Side-chain variation in a minibinder against the ferric uptake regulation protein

The binder covered a mostly helical surface of the ferric uptake regulation protein, where tyrosine and proline rings lay among small and branched nonpolar side chains. Lysine, arginine and acidic residues added charge to the site.

The target sequence was: MNRTQKQKVELLCQQRGVRLTPQRLTVLELIVTHQGAISAYDLLEQLKQIEPQAKPPTIYRALDFLVTQGFVHKVESINSYISCCVIGEHAHFSQLFICRTCDDVVEFHDNDITKQLTKHAEQIGFSVENHIVETHGTCKTCLSNNKKN

The 93-residue starting minibinder was: GLTANVSLPEARRRALAAFDRLPESDRRNFADLVRFHRRWIRERGLDVDLPPGLSGREVLRRVLRVARSAVDLAQFVAYFFGYTDAEAAALLR

Predicted starting complex, target first:
């Protein structure tokens, strides 16, 4: 995680009155440096190499904090986590493309998708606090590999 | 040493009571904790059938049913409740 991203996360935690403990920061850094989505199980195995006493509640408590703060997104369909590419207000409104073959995840933020969801919610009196839209398919790399087989 | 001063049925009752005292988030996550870390329980002879949709408490109950000793149970509780070795040993008295 670069110095600018770390400083932004630290500033947001200070502004929100929440504590970015060393353990929470370590878990965030493990997710940020990982290529693609990572499961809580794999995160725990990586964390144990730094903190050998870490146990499943250790990782899930840190993940709950990081998701609540919008620093990390849970990818519900594959029970895994990715770092948020946009830290701040937009972190609560994201769209994901998920490859069924390799589990690669592409995050994007389309205001028109967000507006349409909010519009429909308002029409039925539903209050939207956040949304993550998961769309499943096949990524460009996996499509190319299928043709080469 | 891990020495059990309580019976296995009493250790099971204590584990259920300890689960009920966990924070709500820990209880909510418990079914996933156990299901996705099944290698740990399999390596210790605690593997059970865990279909999706079970509550955390029901998952715990199933593991408690197959545990063969209070020591095995204390080790499970230490790992999945996030207890220190001293806290888990306290279930054994």
């Amino acid at each position: 995680m670069n110095r600018t991203q770390k400083q932004k996360v630290e500033l947001l935690c200070q502004q929100r009155g929440v504590r970015l403990t060393p353990q929470r920061l370590t878990v965030l850094e493990l997710i940020v440096t990982h290529q693609g989505a990572i499961s809580a199980y794999d995160l725990l195995e990586q964390l144990k190499q730094i903190e050998p006493q870490a146990k499943p509640p250790t990782i899930y408590r840190a993940l709950d904090f990081l998701v609540t703060q919008g620093f990390v997104h849970k990818v519900e369909s594959i029970n895994s986590y990715i770092s948020c590419c946009v830290i701040g207000e937009h972190a609560h409104f994201s769209q994901l493309f998920i490859c069924r073959t390799c589990d690669d995840v592409v995050e994007f933020h389309d205001n028109d998708i967000t507006k349409q969801l909010t519009k429909h919610a308002e029409q039925i009196g539903f209050s939207v606090e956040n949304h993550i839209v998961e769309t499943h398919g096949t990524c460009k790399t996996c499509l190319s590999n299928n043709k080469k087989n | 040493g891990l020495t059990a001063n309580v019976s296995l049925p009493e250790a099971r009752r204590r584990a259920l009571a300890a689960f009920d005292r966990l924070p709500e988030s820990d209880r909510r996550n418990f079914a996933d904790l156990v299901r996705f870390h099944r290698r740990w329980i399999r390596e210790r002879g605690l593997d059970v059938d865990l279909p999706p949709g079970l509550s955390g408490r029901e998952v715990l109950r199933r593991v408690l049913r197959v545990a063969r000793s209070a020591v095995d149970l204390a080790q499970f509780v230490a790992y999945f409740f996030g207890y220190t070795d001293a806290e888990a040993a306290a279930l054994l008295r």

All structures described here, and all gains, losses and neutral effects, were computed rather than measured. The binder initially engaged the target through its second and fourth helices and a loop. Each step was made on the current lead, the best design up to that point, and compared with it.

In the first step, the predicted change in binding for R39M was negligible. Arg39, on the binder's second helix, had only grazed target Tyr41, and methionine made no lasting contact, suggesting that the position contributed little. Binder Ala78 gained a backbone hydrogen bond to target Lys55, but the starting design remained the lead.

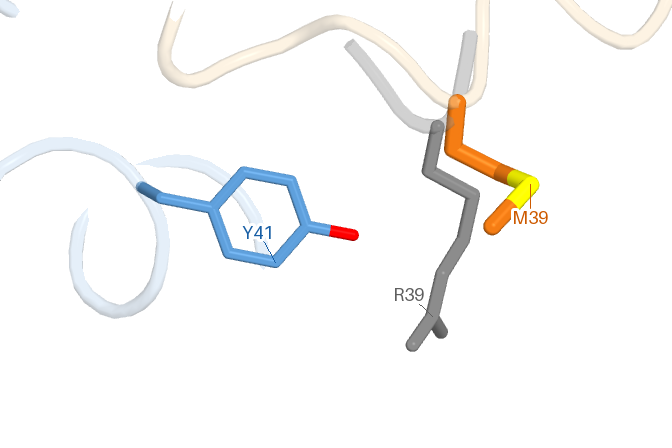
R39M is shown near target Tyr41, with the old side chain gray, the new one orange and the target blue. In every panel, a dashed line is a polar contact in that particular model; the text follows the consensus of the predictions, so the two can differ.

Modelling suggested that D26Q loosened binding greatly. Asp26, on the binder's second helix, had formed a salt bridge with target Arg61, which neutral glutamine could not reproduce. The variant could not be placed reliably on the target, so the lost charge pairing was a likely but unconfirmed cause.

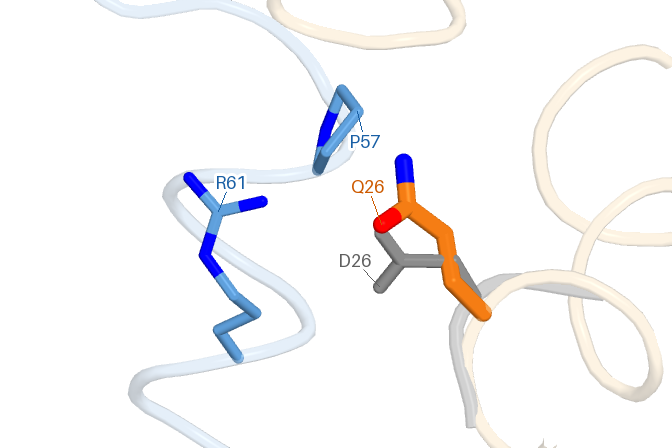
D26Q is shown with target Pro57 and Arg61.

With D26E+N29R+F80V, predicted affinity trailed far behind that of the current lead, and no dependable complex emerged. Binder Asn29 had rested against target Tyr60 and hydrogen-bonded to Asp64, while Phe80 on the binder's fourth helix had covered target Pro56. Glutamate kept the charge at position 26 but lengthened its reach, arginine added positive charge, and valine removed a ring. Any of these could have disturbed the fit.

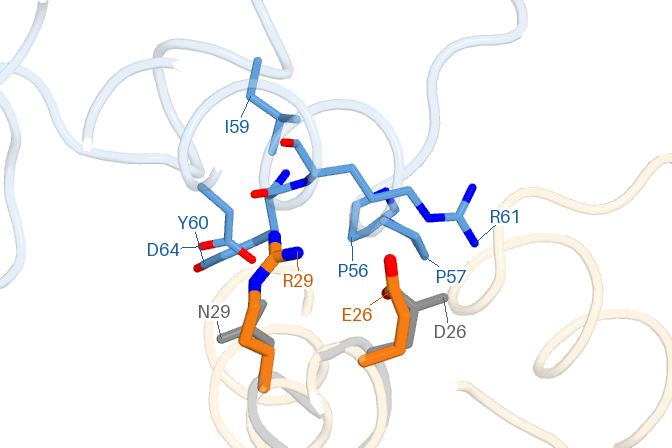
N29R and D26E are laid onto the earlier design's pose beside target Tyr60, Arg61 and Asp64.

The L33Y+R39W+Y79A variant was predicted to bind far worse, and its placement was uncertain. Binder Leu33, on the second helix, had packed against target Pro56 and Tyr60. Binder Tyr79, on the fourth, had lain against target Lys48, Lys55 and Pro56, hydrogen-bonding to Lys48. Alanine offered neither ring nor hydroxyl, though its effect was inseparable from that of the two added aromatics.

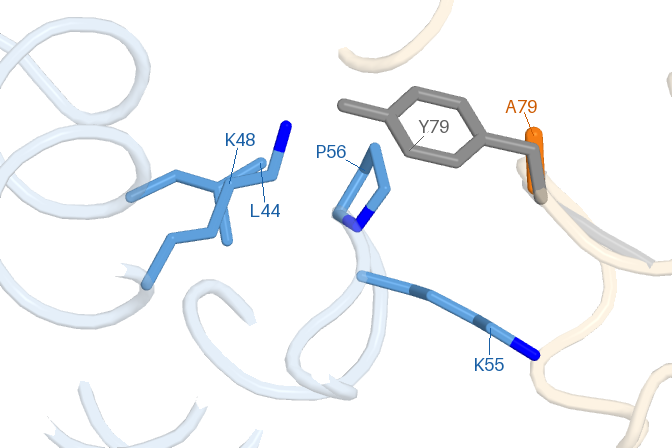
Y79A is laid onto the earlier design's pose beside target Lys48, Lys55 and Pro56.

Against the modelled target, N29H+H37F+G82W performed far worse than the current lead. His37, on the binder's second helix, had contacted target Tyr41, Leu44 and Pro56, and binder loop residue Gly82 had brushed target Lys55 and Pro57. Added bulk or loss of the binder's Asn29 hydrogen bond might have been responsible, but no trustworthy structure was available to decide.

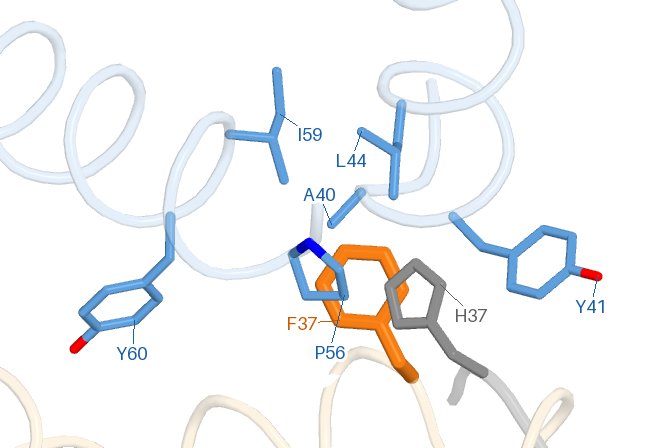
H37F is shown with target Tyr41, Leu44 and Pro56.

For S25N+H37W+Y79I, the computed change in binding was a large decrease, with no well-defined arrangement. Ser25, on the binder's second helix, had scarcely reached target Asp64. The other mutations seemed likelier causes, since tryptophan needed more room beside target Tyr41 and isoleucine could not hydrogen-bond to target Lys48.

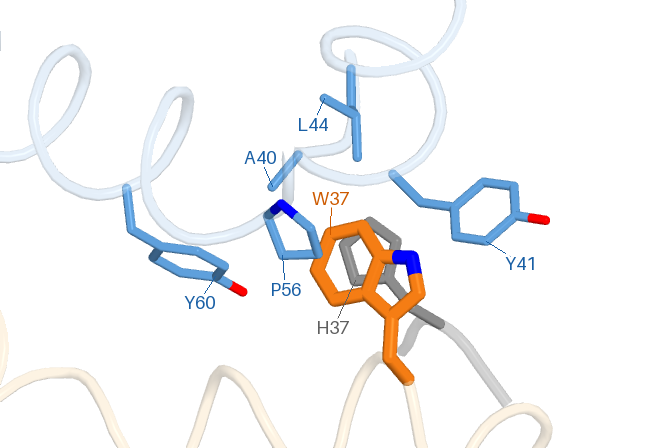
H37W is shown with target Tyr41, Leu44 and Pro56.

The calculations indicated that F36L+R39K+A78M weakened binding sharply. Phe36, on the binder's second helix, had leaned on target Asn79, whereas binder Arg39 and Ala78 had made only marginal contact. The variant's orientation was unresolved, and these modest earlier contacts did not explain so large a loss.

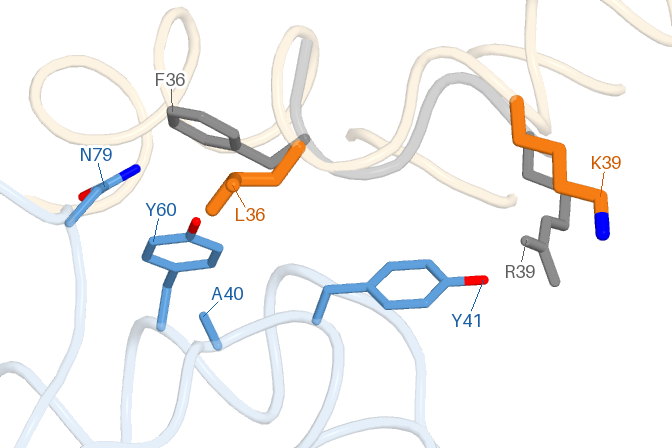
F36L and R39K are shown with target Tyr41, Tyr60 and Asn79.

The affinity expected from L33A+H37R+T84S fell below that of the current lead, again without a reliable complex. Alanine shortened a side chain that had met target Pro56 and Tyr60, and arginine put a long, charged group where histidine had faced largely nonpolar partners. Either might have mattered more than the mutation of binder loop residue Thr84, which had lacked a stable contact.

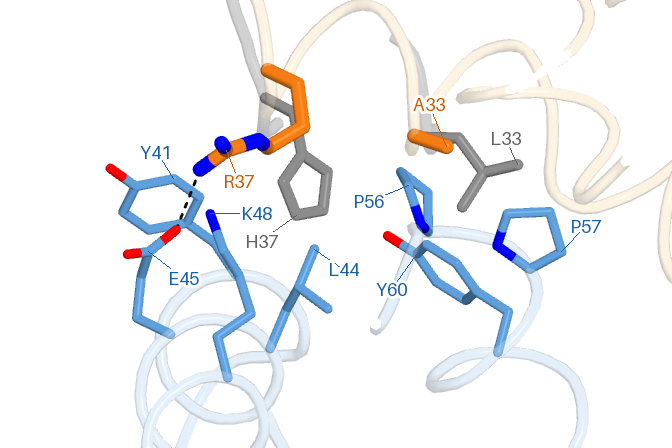
H37R and L33A are shown with target Tyr41, Leu44, Pro56 and Tyr60.

The S25H variant was predicted to bind less well. Histidine packed against target Tyr60 and Asp64, where serine had hardly touched the latter, but binder Asn29 lost its hydrogen bond to Asp64. The added packing apparently did not repay that loss.

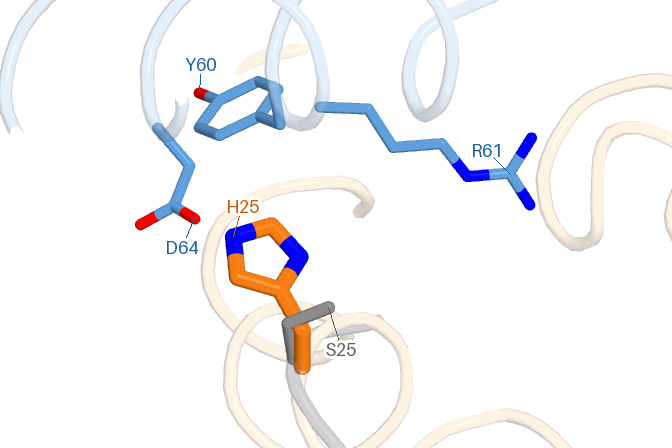
S25H is shown with target Tyr60, Arg61 and Asp64.

In the predictions, F36Y+H37N+R39M fared worse than the current lead. Binder Tyr36 added a hydrogen bond to target Asn79, but binder Asn37 reached only target Tyr41, giving up Leu44 and Pro56. Because R39M alone had been neutral, the reduced packing at position 37 or the tyrosine at 36 was the more plausible cause.

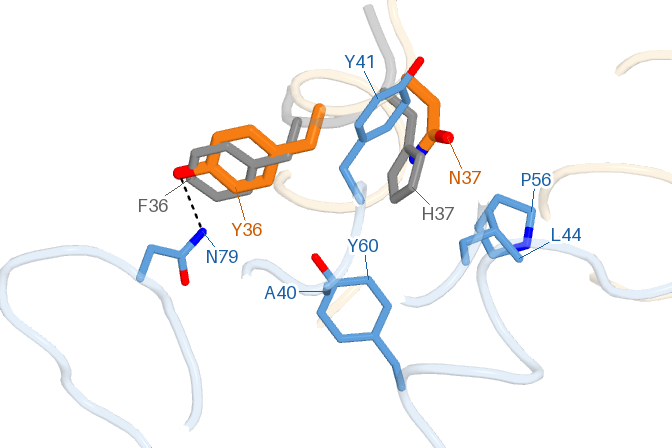
H37N and F36Y are shown with target Tyr41, Leu44, Pro56 and Asn79.

For H37Y, the estimated effect on binding was a decrease. The variant had no convincing placement, but this single mutation suggested that a larger ring fitted poorly against target Tyr41, Leu44 and Pro56, consistent with the earlier phenylalanine and tryptophan variants. The starting design was still the lead.

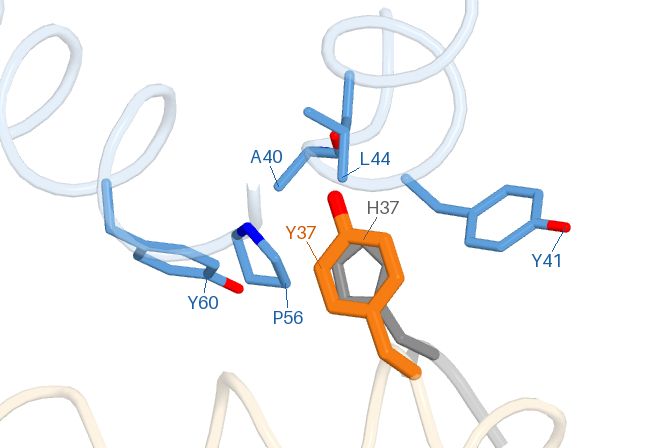
H37Y is shown with target Tyr41, Leu44 and Pro56.

The modelled complex suggested that F36Q tightened binding, and this variant became the current lead. Instead of packing against target Asn79, the new amide hydrogen-bonded to the backbone of target Tyr41. Binder Asp32 also gained packing with target Tyr60 and hydrogen bonds to Tyr60 and Asn79. Exchanging a rigid ring for a slimmer, flexible chain may have let the helix settle more closely.

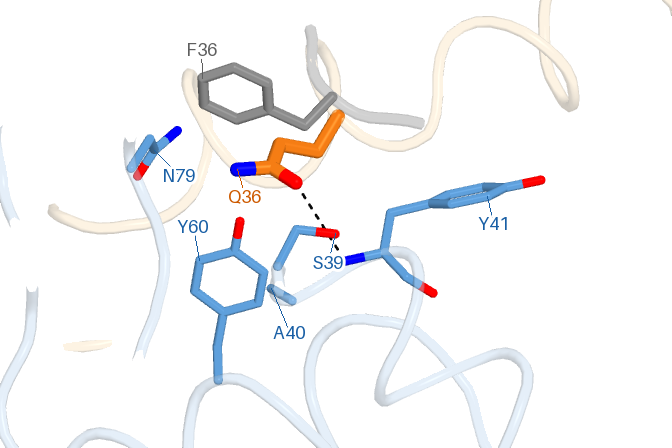
F36Q is shown with target Tyr41, Tyr60 and Asn79.

The predicted affinity conferred by L33Y trailed that of the new lead. Tyrosine touched the same target residues as leucine did in that lead, Pro56, Pro57 and Tyr60, while binder Asp32 lost its hydrogen bonds. The larger side chain thus found no new partners and may have displaced its neighbour.

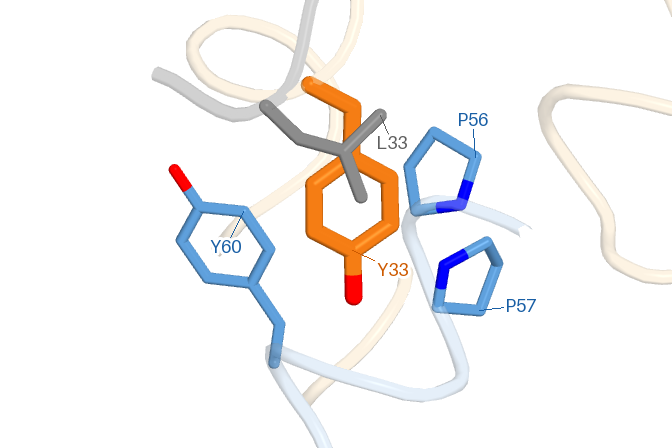
L33Y is shown with target Pro56, Pro57 and Tyr60.

The Q36E+I41L+R42E variant was expected to bind better, and all three mutations were carried forward. Binder Glu36 traded the backbone hydrogen bond for packing against target Tyr41 and a hydrogen bond to target Asn79, whose amide could donate to a carboxylate. Binder Asp32 lost its contacts with target Tyr60 and Asn79. Positions 41 and 42 on the binder's second helix had no persistent target contact before or after, so the contacts did not clearly explain the gain, and no single mutation could be credited.

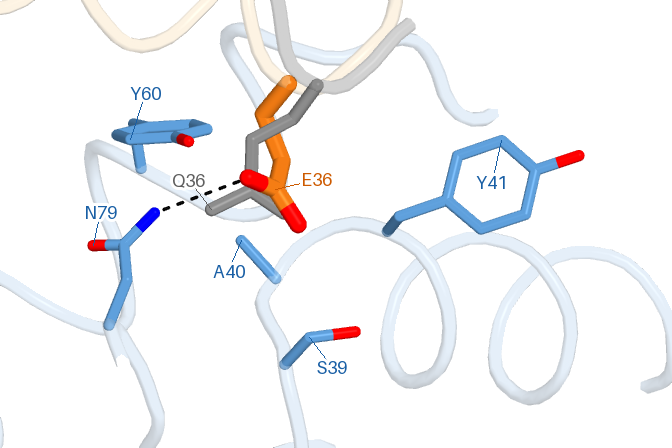
Q36E is shown with target Tyr41, Tyr60 and Asn79.

Against the modelled target, L33A+E36M+H37Q performed better than the current lead and replaced it. Binder Met36 gave up the hydrogen bond to target Asn79 but spread across Ala40, Tyr41, Pro56 and Tyr60. Its neighbours withdrew, Ala33 retaining only target Tyr60 and Gln37 only target Pro56. The mutations may have cooperated, opening room for a flexible, nonpolar chain among the target's rings.

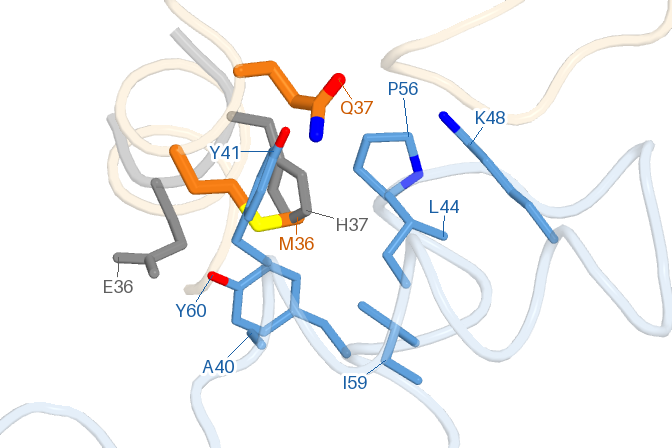
E36M and H37Q are shown with target Ala40, Tyr41, Pro56 and Tyr60.

For A33L, the predicted change in binding was a large decrease, and alanine was retained. Leucine regained target Pro56 and Pro57 alongside Tyr60, so its contacts alone did not explain the loss. It may have competed with binder Met36 for space over Pro56 and Tyr60, which would account for its being tolerated in earlier leads.

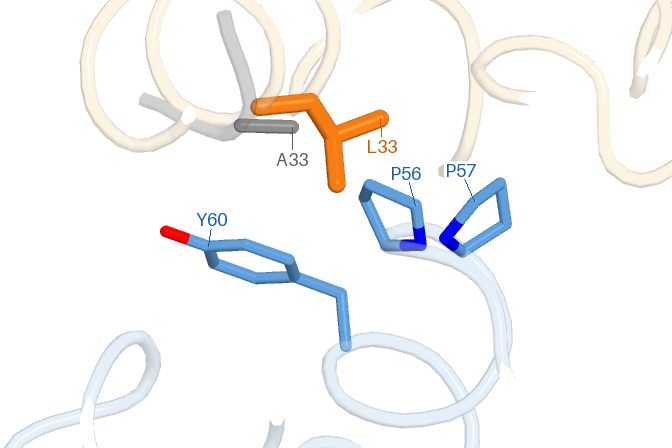
A33L is shown with target Pro56, Pro57 and Tyr60.

The best design overall carried L33A+F36M+H37Q+I41L+R42E relative to the start. It was predicted to bind far better than the starting design, and its interface was modelled with confidence.

Its sequence was: GLTANVSLPEARRRALAAFDRLPESDRRNFADAVRMQRRWLEERGLDVDLPPGLSGREVLRRVLRVARSAVDLAQFVAYFFGYTDAEAAALLR

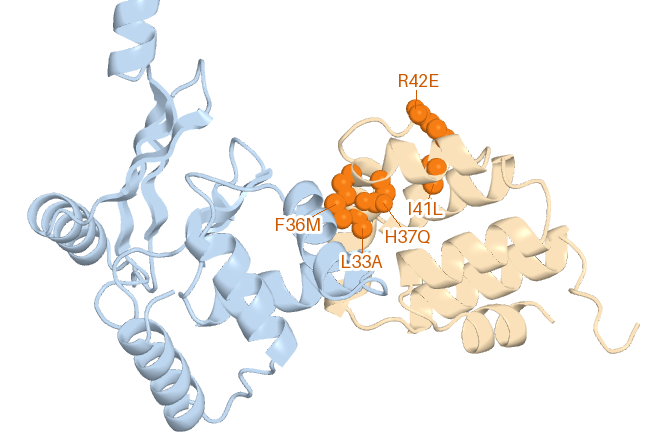
The whole final complex is shown with the target pale blue, the binder pale orange and side chains differing from the start as orange spheres.

Overall, the predictions favored a flexible, nonpolar methionine at binder position 36, lying over target Ala40, Tyr41, Pro56 and Tyr60, together with a small alanine at 33 and glutamine at 37. Polar contacts accompanied this patch: binder Asp26 paired with target Arg61, while binder Arg28 and Asn29 engaged target Asp64 by a salt bridge and a hydrogen bond, respectively. The binder's aromatic Tyr79 and Phe80 covered target Pro56, with the tyrosine also hydrogen-bonding to Lys48, and binder Ala78 and Tyr83 made backbone hydrogen bonds to target Lys55.

The predictions disfavored losing the charge at binder position 26, histidine at 25, large aromatic rings at 37, and bulk at 33, where even leucine was costly beside Met36 and Gln37. They also supported keeping binder Asn29, Tyr79 and Phe80, although these were only ever changed in combination with other residues.